The target is a small ubiquitin-related modifier (SUMO) from the ryegrass Lolium. The binder, a 118-residue nanobody, meets it at an acidic patch formed mostly by loops.

Target sequence: MSGVTSGGGGGDGRMNVKVKGQDGEEVFFRVKGSTRLKKLMNAYCDHKSMRANSFVFLFDGHRINGEQTPGELEMEEGDTIAAMLPQTGG

Starting nanobody: QVQLVESGGGLVQPGGSLRLSCAASGFTFSLYTFNWYRQVPGQGLEWVTSIYLKGNRIYADSVKGRFTVSRDNPKSTVSLQMNSLKPEDTGVYYCMAVLRGEGREEHWGQGTQVTVSS

The predicted pose of the binder on its target:
């Protein structure tokens, strides 16, 4: 899997998927339909200087897990995954 | 105006079956992903299943093999066939529609009660 820091596209059988954080930052990842989403999730955590599993990731109104793939979720070029920090304490 | 109306809930004995229906109107049905959620007594909302635009389906581990989601684009309906029902399946079942894009659009139904009890 590769990462891209800004919007962009390629026609090589891969797609660009955005991860949008609560801070509004969009991080682009170039993935295949068969890529396990844990790779994208881990790369996002690394980008934010956070430990693995620090975020809840949402797509199409439900929480996704790392064993799912873009193909299974019917992701397409330019689709957005929301990354959210879990509520803590209070 | 957008509407989602769930129906088909009721009281059923353990091991029984129910078929929930979600009738959608007010938007282009084929462009939406549909989710079923349930509000289980004493717990928060629990995701149950999703069905995507091209018909791919995913299920929560707790319902795999027992529940089947389907969609009928010409009739603008989503169905949830629930077999081998257990008391822990008791709850209010909500249909929810999601449109992809920058302004992600969510629409929720009012829910239908499912009670699994002897």
């Amino acid at each position: 899997m590769s990462g891209v820091t800004s919007g962009g596209g390629g026609g090589d059988g891969r797609m660009n998927v955005k991860v949008k954080g609560q801070d509004g930052e969009e991080v682009f990842f170039r993935v295949k339909g068969s890529t396990r989403l844990k790779k994208l999730m881990n790369a996002y955590c690394d980008h934010k200087s956070m430990r693995a599993n620090s975020f809840v990731f949402l797509f199409d109104g439900h929480r996704i897990n790392g064993e799912q793939t873009p193909g299974e979720l019917e992701m397409e070029e330019g689709d957005t995954i929301a990354a959210m920090l879990p509520q803590t304490g209070g | 105006q957008v509407q989602l109306v769930e129906s088909g809930g009721g009281l059923v004995q353990p091991g029984g079956s129910l078929r929930l229906s979600c009738a959608a109107s007010g938007f282009t049905f084929s462009l939406y992903t549909f989710n079923w959620y349930r509000q289980v007594p004493g717990q928060g909302l629990e995701w149950v299943t999703s069905i995507y635009l091209k018909g791919n389906r995913i299920y929560a581990d707790s319902v795999k093999g027992r529940f089947t989601v389907s969609r009928d684009n010409p009739k603008s309906t989503v169905s949830l066939q629930m077999n081998s029902l257990k008391p822990e399946d008791t709850g209010v079942y909500y249909c929810m529609a999601v449109l992809r894009g920058e302004g992600r659009e969510e629409h929720w139904g009012q829910g239908t009660q499912v009670t699994v009890s002897s």

The site spans the target's Phe59 to His62, Gln68, Gly71 to Glu76, Asp79 and Thr80. Numbering runs sequentially along each chain, with no antibody scheme. Every structure here is a computed model, and every outcome is a prediction rather than a measurement.

## Round 1: L31D+Y52F

Leu31 in CDR1 has no steady target contact. Tyr52 in CDR2 lies against the target's Asp60, His62, Leu73 and Glu74, hydrogen-bonding to His62. How would L31D+Y52F change engagement?

Prediction: It strengthens engagement, and this becomes the current lead.

Phe52 keeps the same neighbours without the hydrogen bond, while Asp31 stays off the target. The ring seems to matter more than the hydroxyl, though either edit could explain the gain.

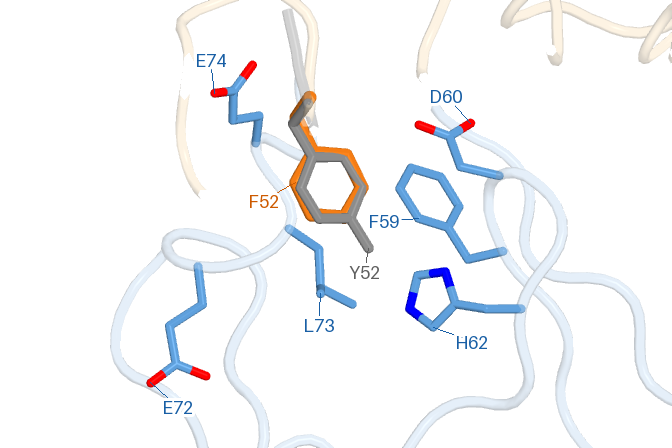
Y52F beside the target's Asp60, His62, Leu73 and Glu74, with the old side chain gray, the new one orange and target residues blue. Dashes in these pictures mark polar contacts in a single prediction; some don't hold up in repeat predictions, and the text doesn't count them.

## Round 2: F34M+E102S

Phe34 in CDR1 makes no lasting target contact. Glu102 in CDR3 forms a salt bridge with the target's Lys18 but sits near its like-charged Glu26. Is F34M+E102S likely to make the binder stickier?

Prediction: Yes, likely stickier. Both edits join the current lead.

Met34 also stays off the target, and Ser102 only grazes it. The binder's Arg100 trades target Phe59 for a salt bridge with Glu76, while Phe52 shifts from Asp60 and His62 toward Phe59. Shedding negative charge near an acidic surface may help, but neither edit is isolated.

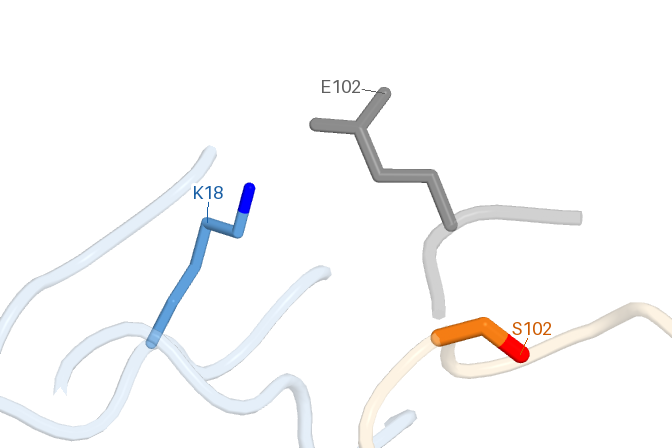
E102S with the target's Lys18.

## Round 3: R100S+G101H

In CDR3, Arg100 forms salt bridges with the target's Glu76 and Asp79, and Gly101's backbone hydrogen-bonds to Asp60 and Thr80. Is R100S+G101H expected to increase affinity?

Prediction: No; a large decrease is expected.

His101 reaches Glu76 and Asp79, but the salt bridges and the Thr80 bond vanish. The binder's Thr33 and Asn35 also release Asp60. Lost charge pairing and a disturbed loop may both contribute.

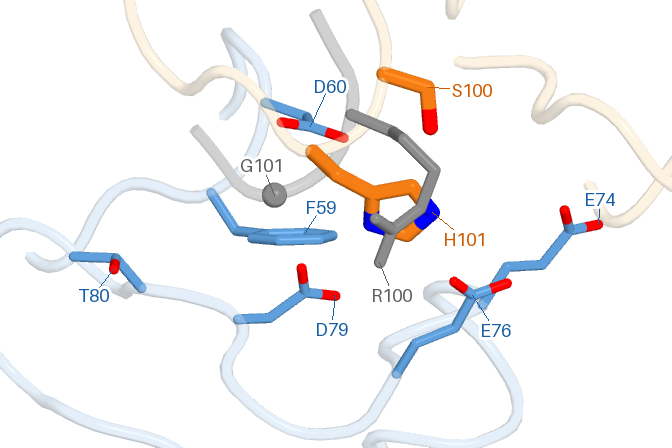
R100S+G101H near the target's Asp60, Glu76, Asp79 and Thr80.

## Round 4: F52W

The binder's Phe52 rests against the target's Phe59, Leu73 and Glu74. What would F52W do to binding strength, if anything?

Prediction: Probably weaken it.

Tryptophan adds hydrogen bonds to Asp60 and Leu73's backbone, but the binder's Ile58 loses His62 and Leu73, and its Met96 loses Gly61. The larger ring probably pries neighbouring contacts apart.

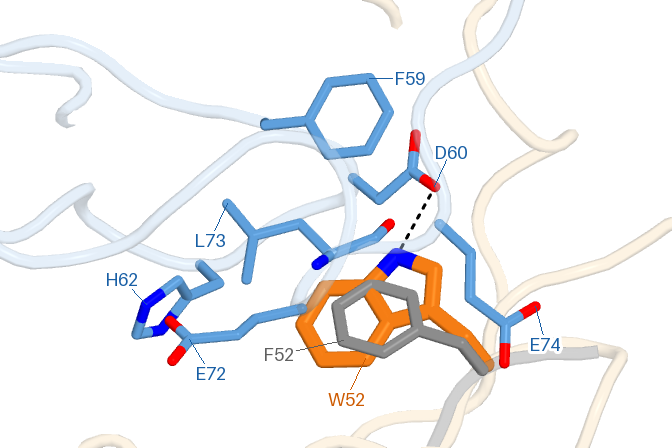
F52W among the target's Phe59, Asp60, His62 and Leu73.

## Round 5: L53N

Leu53 in CDR2 hydrogen-bonds to the target's Glu74 through its backbone. Would L53N give a stronger or weaker binder?

Prediction: Neither; it is comparable, and the current lead stays.

Asn53 keeps that bond. Neither side chain engages the target, which probably explains the tolerance.

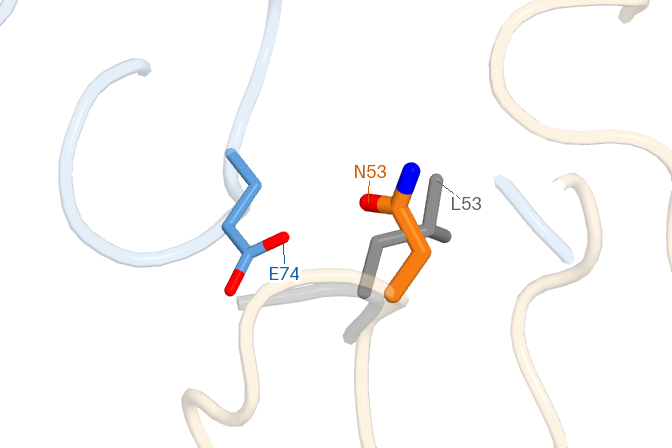
L53N beside the target's Glu74.

## Round 6: L99F+G101A

Leu99 in CDR3 only brushes the target's Asp60, while Gly101 bonds to Asp60 and Thr80. Which binds more strongly, L99F+G101A or the current lead?

Prediction: The current lead, by a wide margin.

Phe99 remains peripheral. Ala101 touches Phe59 and Asp79 but loses the Thr80 bond. Even a methyl group may hinder the backbone's close approach, although Phe99 could share the blame.

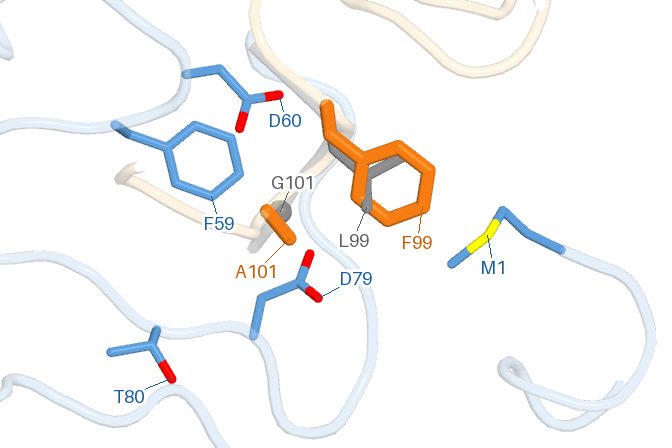
L99F+G101A near the target's Phe59, Asp60, Asp79 and Thr80.

## Round 7: N56H+G101N

Asn56 in CDR2 hydrogen-bonds to Glu74 and the backbones of Gly71 and Glu72 on the target. Gly101 links Asp60 and Thr80. How would N56H+G101N change engagement?

Prediction: It weakens engagement sharply.

His56 holds Glu74 but drops the bonds to Gly71 and Glu72. Asn101 loses Thr80, and the binder's Thr33 and Asn35 leave Asp60. Both loops appear to fit less well.

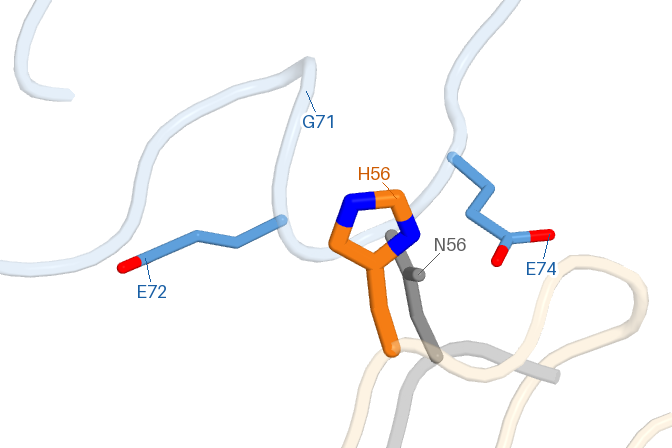
N56H with the target's Gly71, Glu72 and Glu74.

## Round 8: I58V+L99F

Ile58 in CDR2 leans on the target's His62 and Leu73, and Leu99 skims Asp60. Is I58V+L99F likely to make the binder stickier?

Prediction: No, likely less sticky.

The shorter valine misses Leu73, the binder's Met96 leaves Gly61, and Phe99 adds no contact. Lost hydrophobic packing is a plausible cause, though the edits come together.

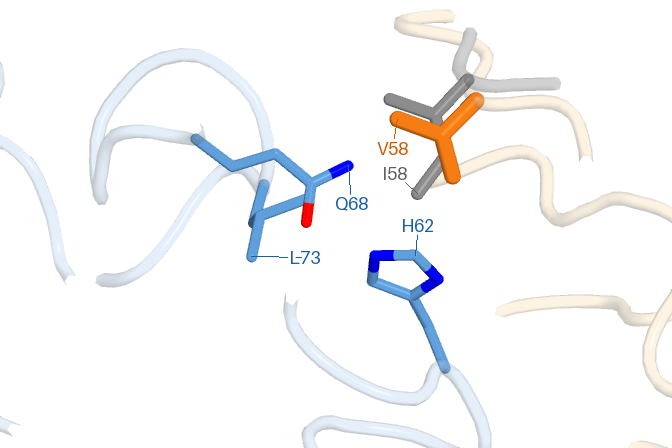
I58V beside the target's His62, Gln68 and Leu73.

## Round 9: N35H

Asn35 in CDR1 hydrogen-bonds to the backbone of the target's Asp60 and touches Gly61. Is N35H expected to increase affinity?

Prediction: No; a steep decrease is expected.

His35 keeps the bond and meets His62, but the binder's Thr33 loses Asp60 and its Phe52 loses Phe59. The ring seems too bulky here.

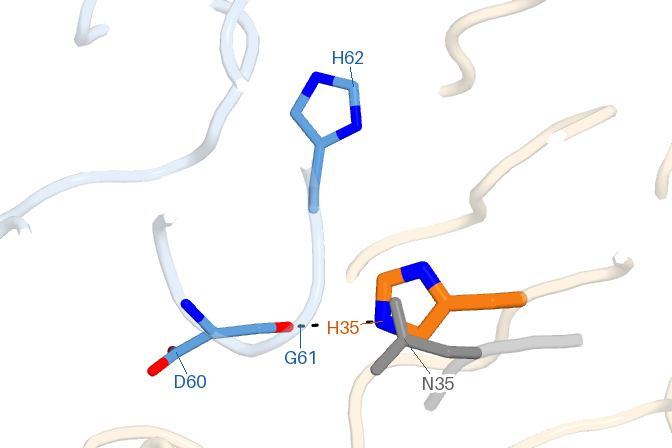
N35H with the target's Asp60, Gly61 and His62.

## Round 10: V98K+G101Q

Val98 in CDR3 sits against the target's Asp60, and Gly101 bonds to Asp60 and Thr80. What would you expect V98K+G101Q to do to binding?

Prediction: Probably weaken it.

Lys98 touches Asp60 without forming a salt bridge. Gln101 reaches Thr80 with its side chain instead of its backbone, and the binder's Thr33 and Asn35 lose Asp60. The new bonds apparently cannot replace the old arrangement.

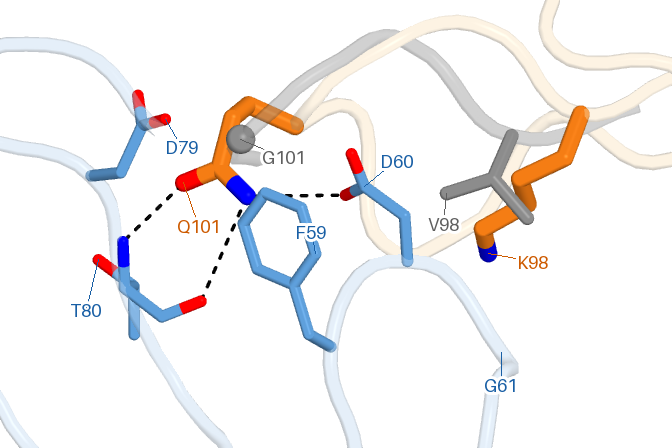
V98K+G101Q near the target's Asp60, Asp79 and Thr80.

## Round 11: L53P

The binder's Leu53 offers the target only its backbone hydrogen bond to Glu74. Would L53P give a stronger or weaker binder?

Prediction: Stronger. This becomes the current lead.

Proline gives up that bond, and the binder's Met96 loses Gly61, so contacts do not explain the gain. Proline's rigid ring may hold CDR2 in a shape suited to the site.

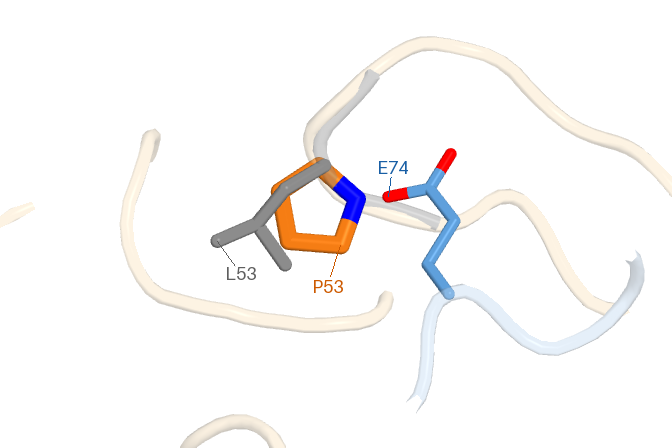
L53P beside the target's Glu74.

## Round 12: I58N+R100K

The binder's Ile58 covers the target's His62 and Leu73, while its Arg100 pairs with Glu76 and Asp79. Which binds more strongly, I58N+R100K or the current lead?

Prediction: The current lead, by far.

Lys100 preserves the salt bridges. Asn58 hydrogen-bonds to His62 and Gln68 but abandons Leu73. As in round 8, that loss is suspect, though lysine may also be a poor substitute for arginine.

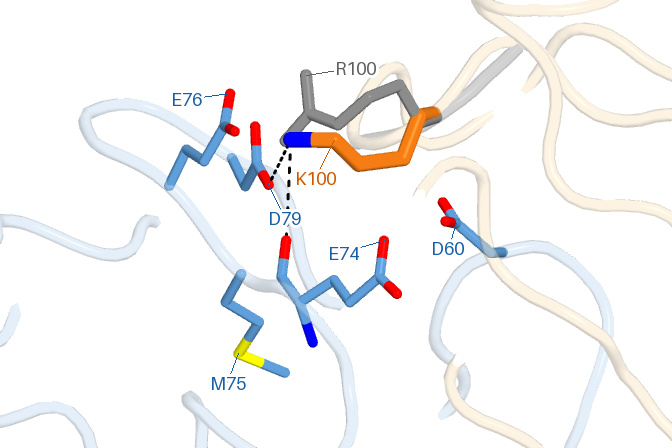
R100K with the target's Glu74, Glu76 and Asp79.

## Round 13: V98H+S102T

In CDR3, Val98 contacts the target's Asp60, and Ser102 lightly touches Asp60 and Thr80. How would V98H+S102T change engagement?

Prediction: It leaves engagement about unchanged, so neither edit is kept.

Both new residues reproduce the old contacts, suggesting some room for variation here.

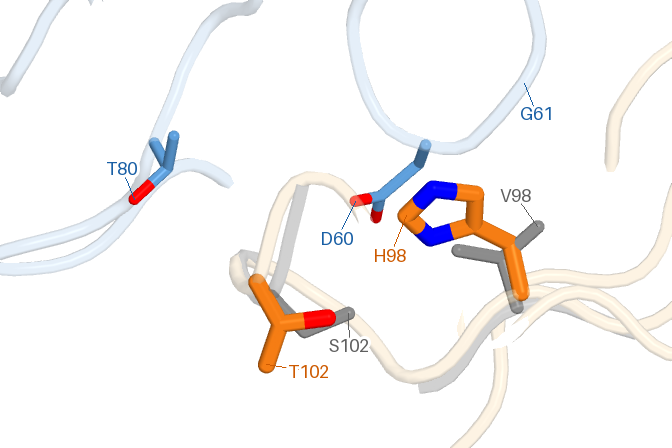
V98H+S102T near the target's Asp60, Gly61 and Thr80.

## Round 14: S50L+F52E

In CDR2, Ser50 just reaches the target's His62, and Phe52 nestles against Phe59, Leu73 and Glu74. Is S50L+F52E likely to make the binder stickier?

Prediction: No, likely far less sticky.

The model finds no reliable way to seat this variant, so its contacts are unknown. Glutamate would put negative charge in a hydrophobic spot ringed by acids, and leucine might add crowding.

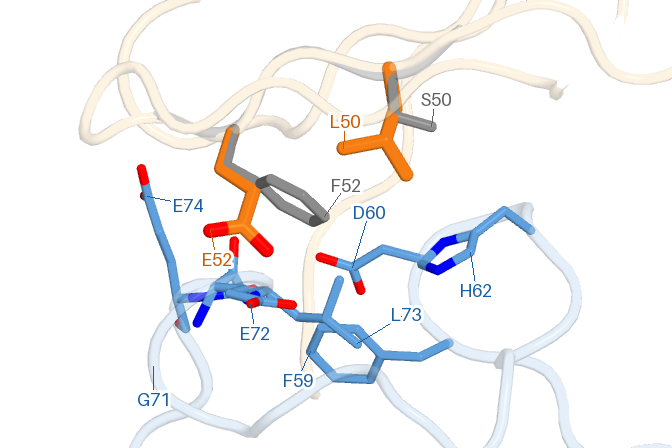
S50L+F52E laid onto the earlier design's pose, near the target's Phe59, His62, Leu73 and Glu74.

## Round 15: G55V+G101R

Both binder glycines hydrogen-bond through their backbones, Gly55 to the target's Glu74 and Gly101 to Asp60 and Thr80. Is G55V+G101R expected to increase affinity?

Prediction: No; a large drop is expected.

Val55 keeps its bond. Arg101 forms salt bridges with Glu76 and Asp79 but loses its backbone bonds, while the binder's Arg100 swaps Glu76 for Asp60. The extra charge seems to compete for partners already taken.

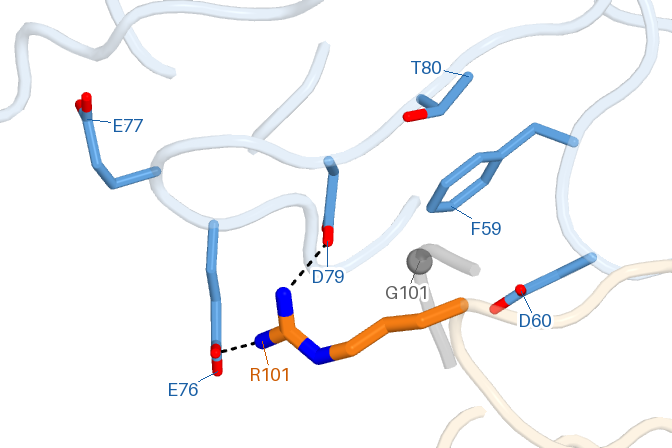
G101R with the target's Asp60, Glu76, Asp79 and Thr80.

## Round 16: F52R

The binder's Phe52 lays its ring against the target's Phe59, Leu73 and Glu74. What would F52R do to binding strength?

Prediction: Probably weaken it greatly.

Arg52 forms salt bridges with Asp60 and Asp79 but leaves Leu73, and the binder's Lys54 and Gly55 lose Glu74. Charge pairing apparently cannot make up for the lost ring and loosened CDR2.

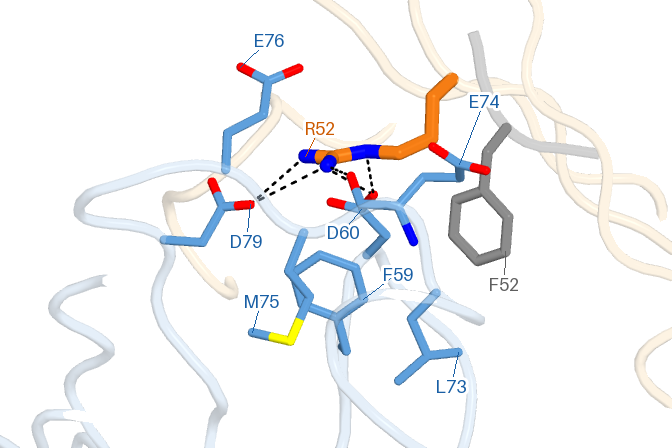
F52R among the target's Phe59, Asp60, Glu74 and Asp79.

## Round 17: G101R

The binder's Gly101 ties CDR3 to the target's Asp60 and Thr80. Would G101R alone give a stronger or weaker binder?

Prediction: Much weaker.

Arg101 holds no steady contact, and the binder's Phe52 slips off Phe59. This edit suffices for a large predicted loss, and every variant replacing Gly101 fares worse. Glycine's small size and flexibility probably let the backbone lie close to the target.

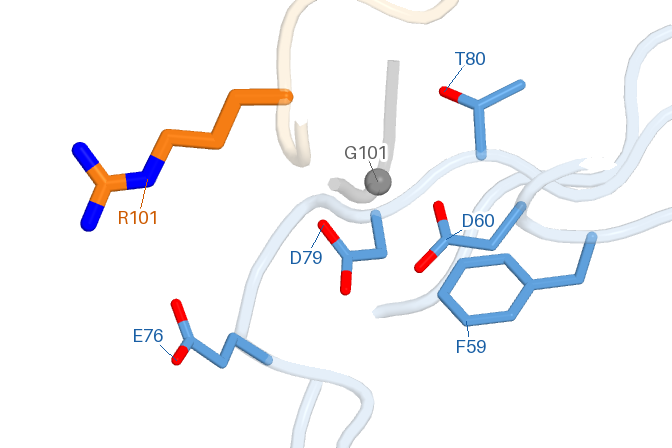
G101R near the target's Phe59, Asp60, Asp79 and Thr80.

## What this target wants

The best design comes from round 11 and carries L31D+F34M+Y52F+L53P+E102S. It is predicted to bind far better than the start, with a confidently modelled interface.

Final nanobody: QVQLVESGGGLVQPGGSLRLSCAASGFTFSDYTMNWYRQVPGQGLEWVTSIFPKGNRIYADSVKGRFTVSRDNPKSTVSLQMNSLKPEDTGVYYCMAVLRGSGREEHWGQGTQVTVSS

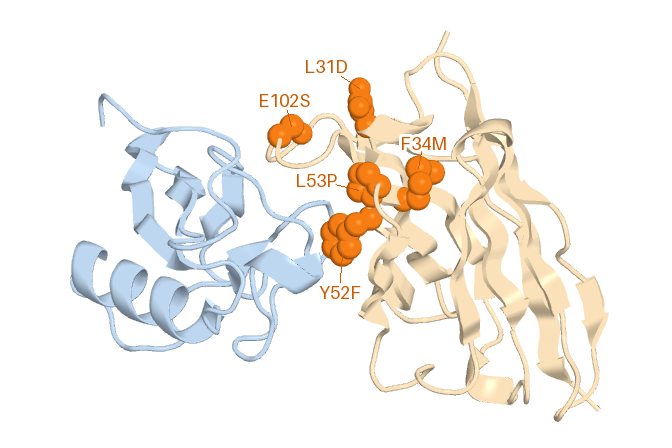
The whole final complex, with the target pale blue, the binder pale orange and side chains that differ from the start as orange spheres.

The predictions favor a close fit around the target's Asp60 and Gly61, supplied by the binder's Thr33, compact Asn35, Tyr37, Val98 and Gly101, whose backbone also bonds to Thr80. They favor hydrophobic cover for the target's Phe59, His62 and Leu73, from the binder's Phe52, Ile58 and Trp47.

In CDR2, the preferred arrangement is proline at 53, followed by Lys54, Gly55 and Asn56 hydrogen-bonding to the target's Glu74. The binder's Arg100 supplies positive charge for Glu76 and Asp79, and a small neutral residue at 102 appears suitable.

The models argue against any side chain at binder position 101, extra bulk at 35, and charge or a larger ring at 52. Shorter or polar residues at 58 also look unfavorable, though only in paired edits. Acidic as this site is, added positive charge is not predicted to pay when it displaces backbone hydrogen bonds or hydrophobic packing.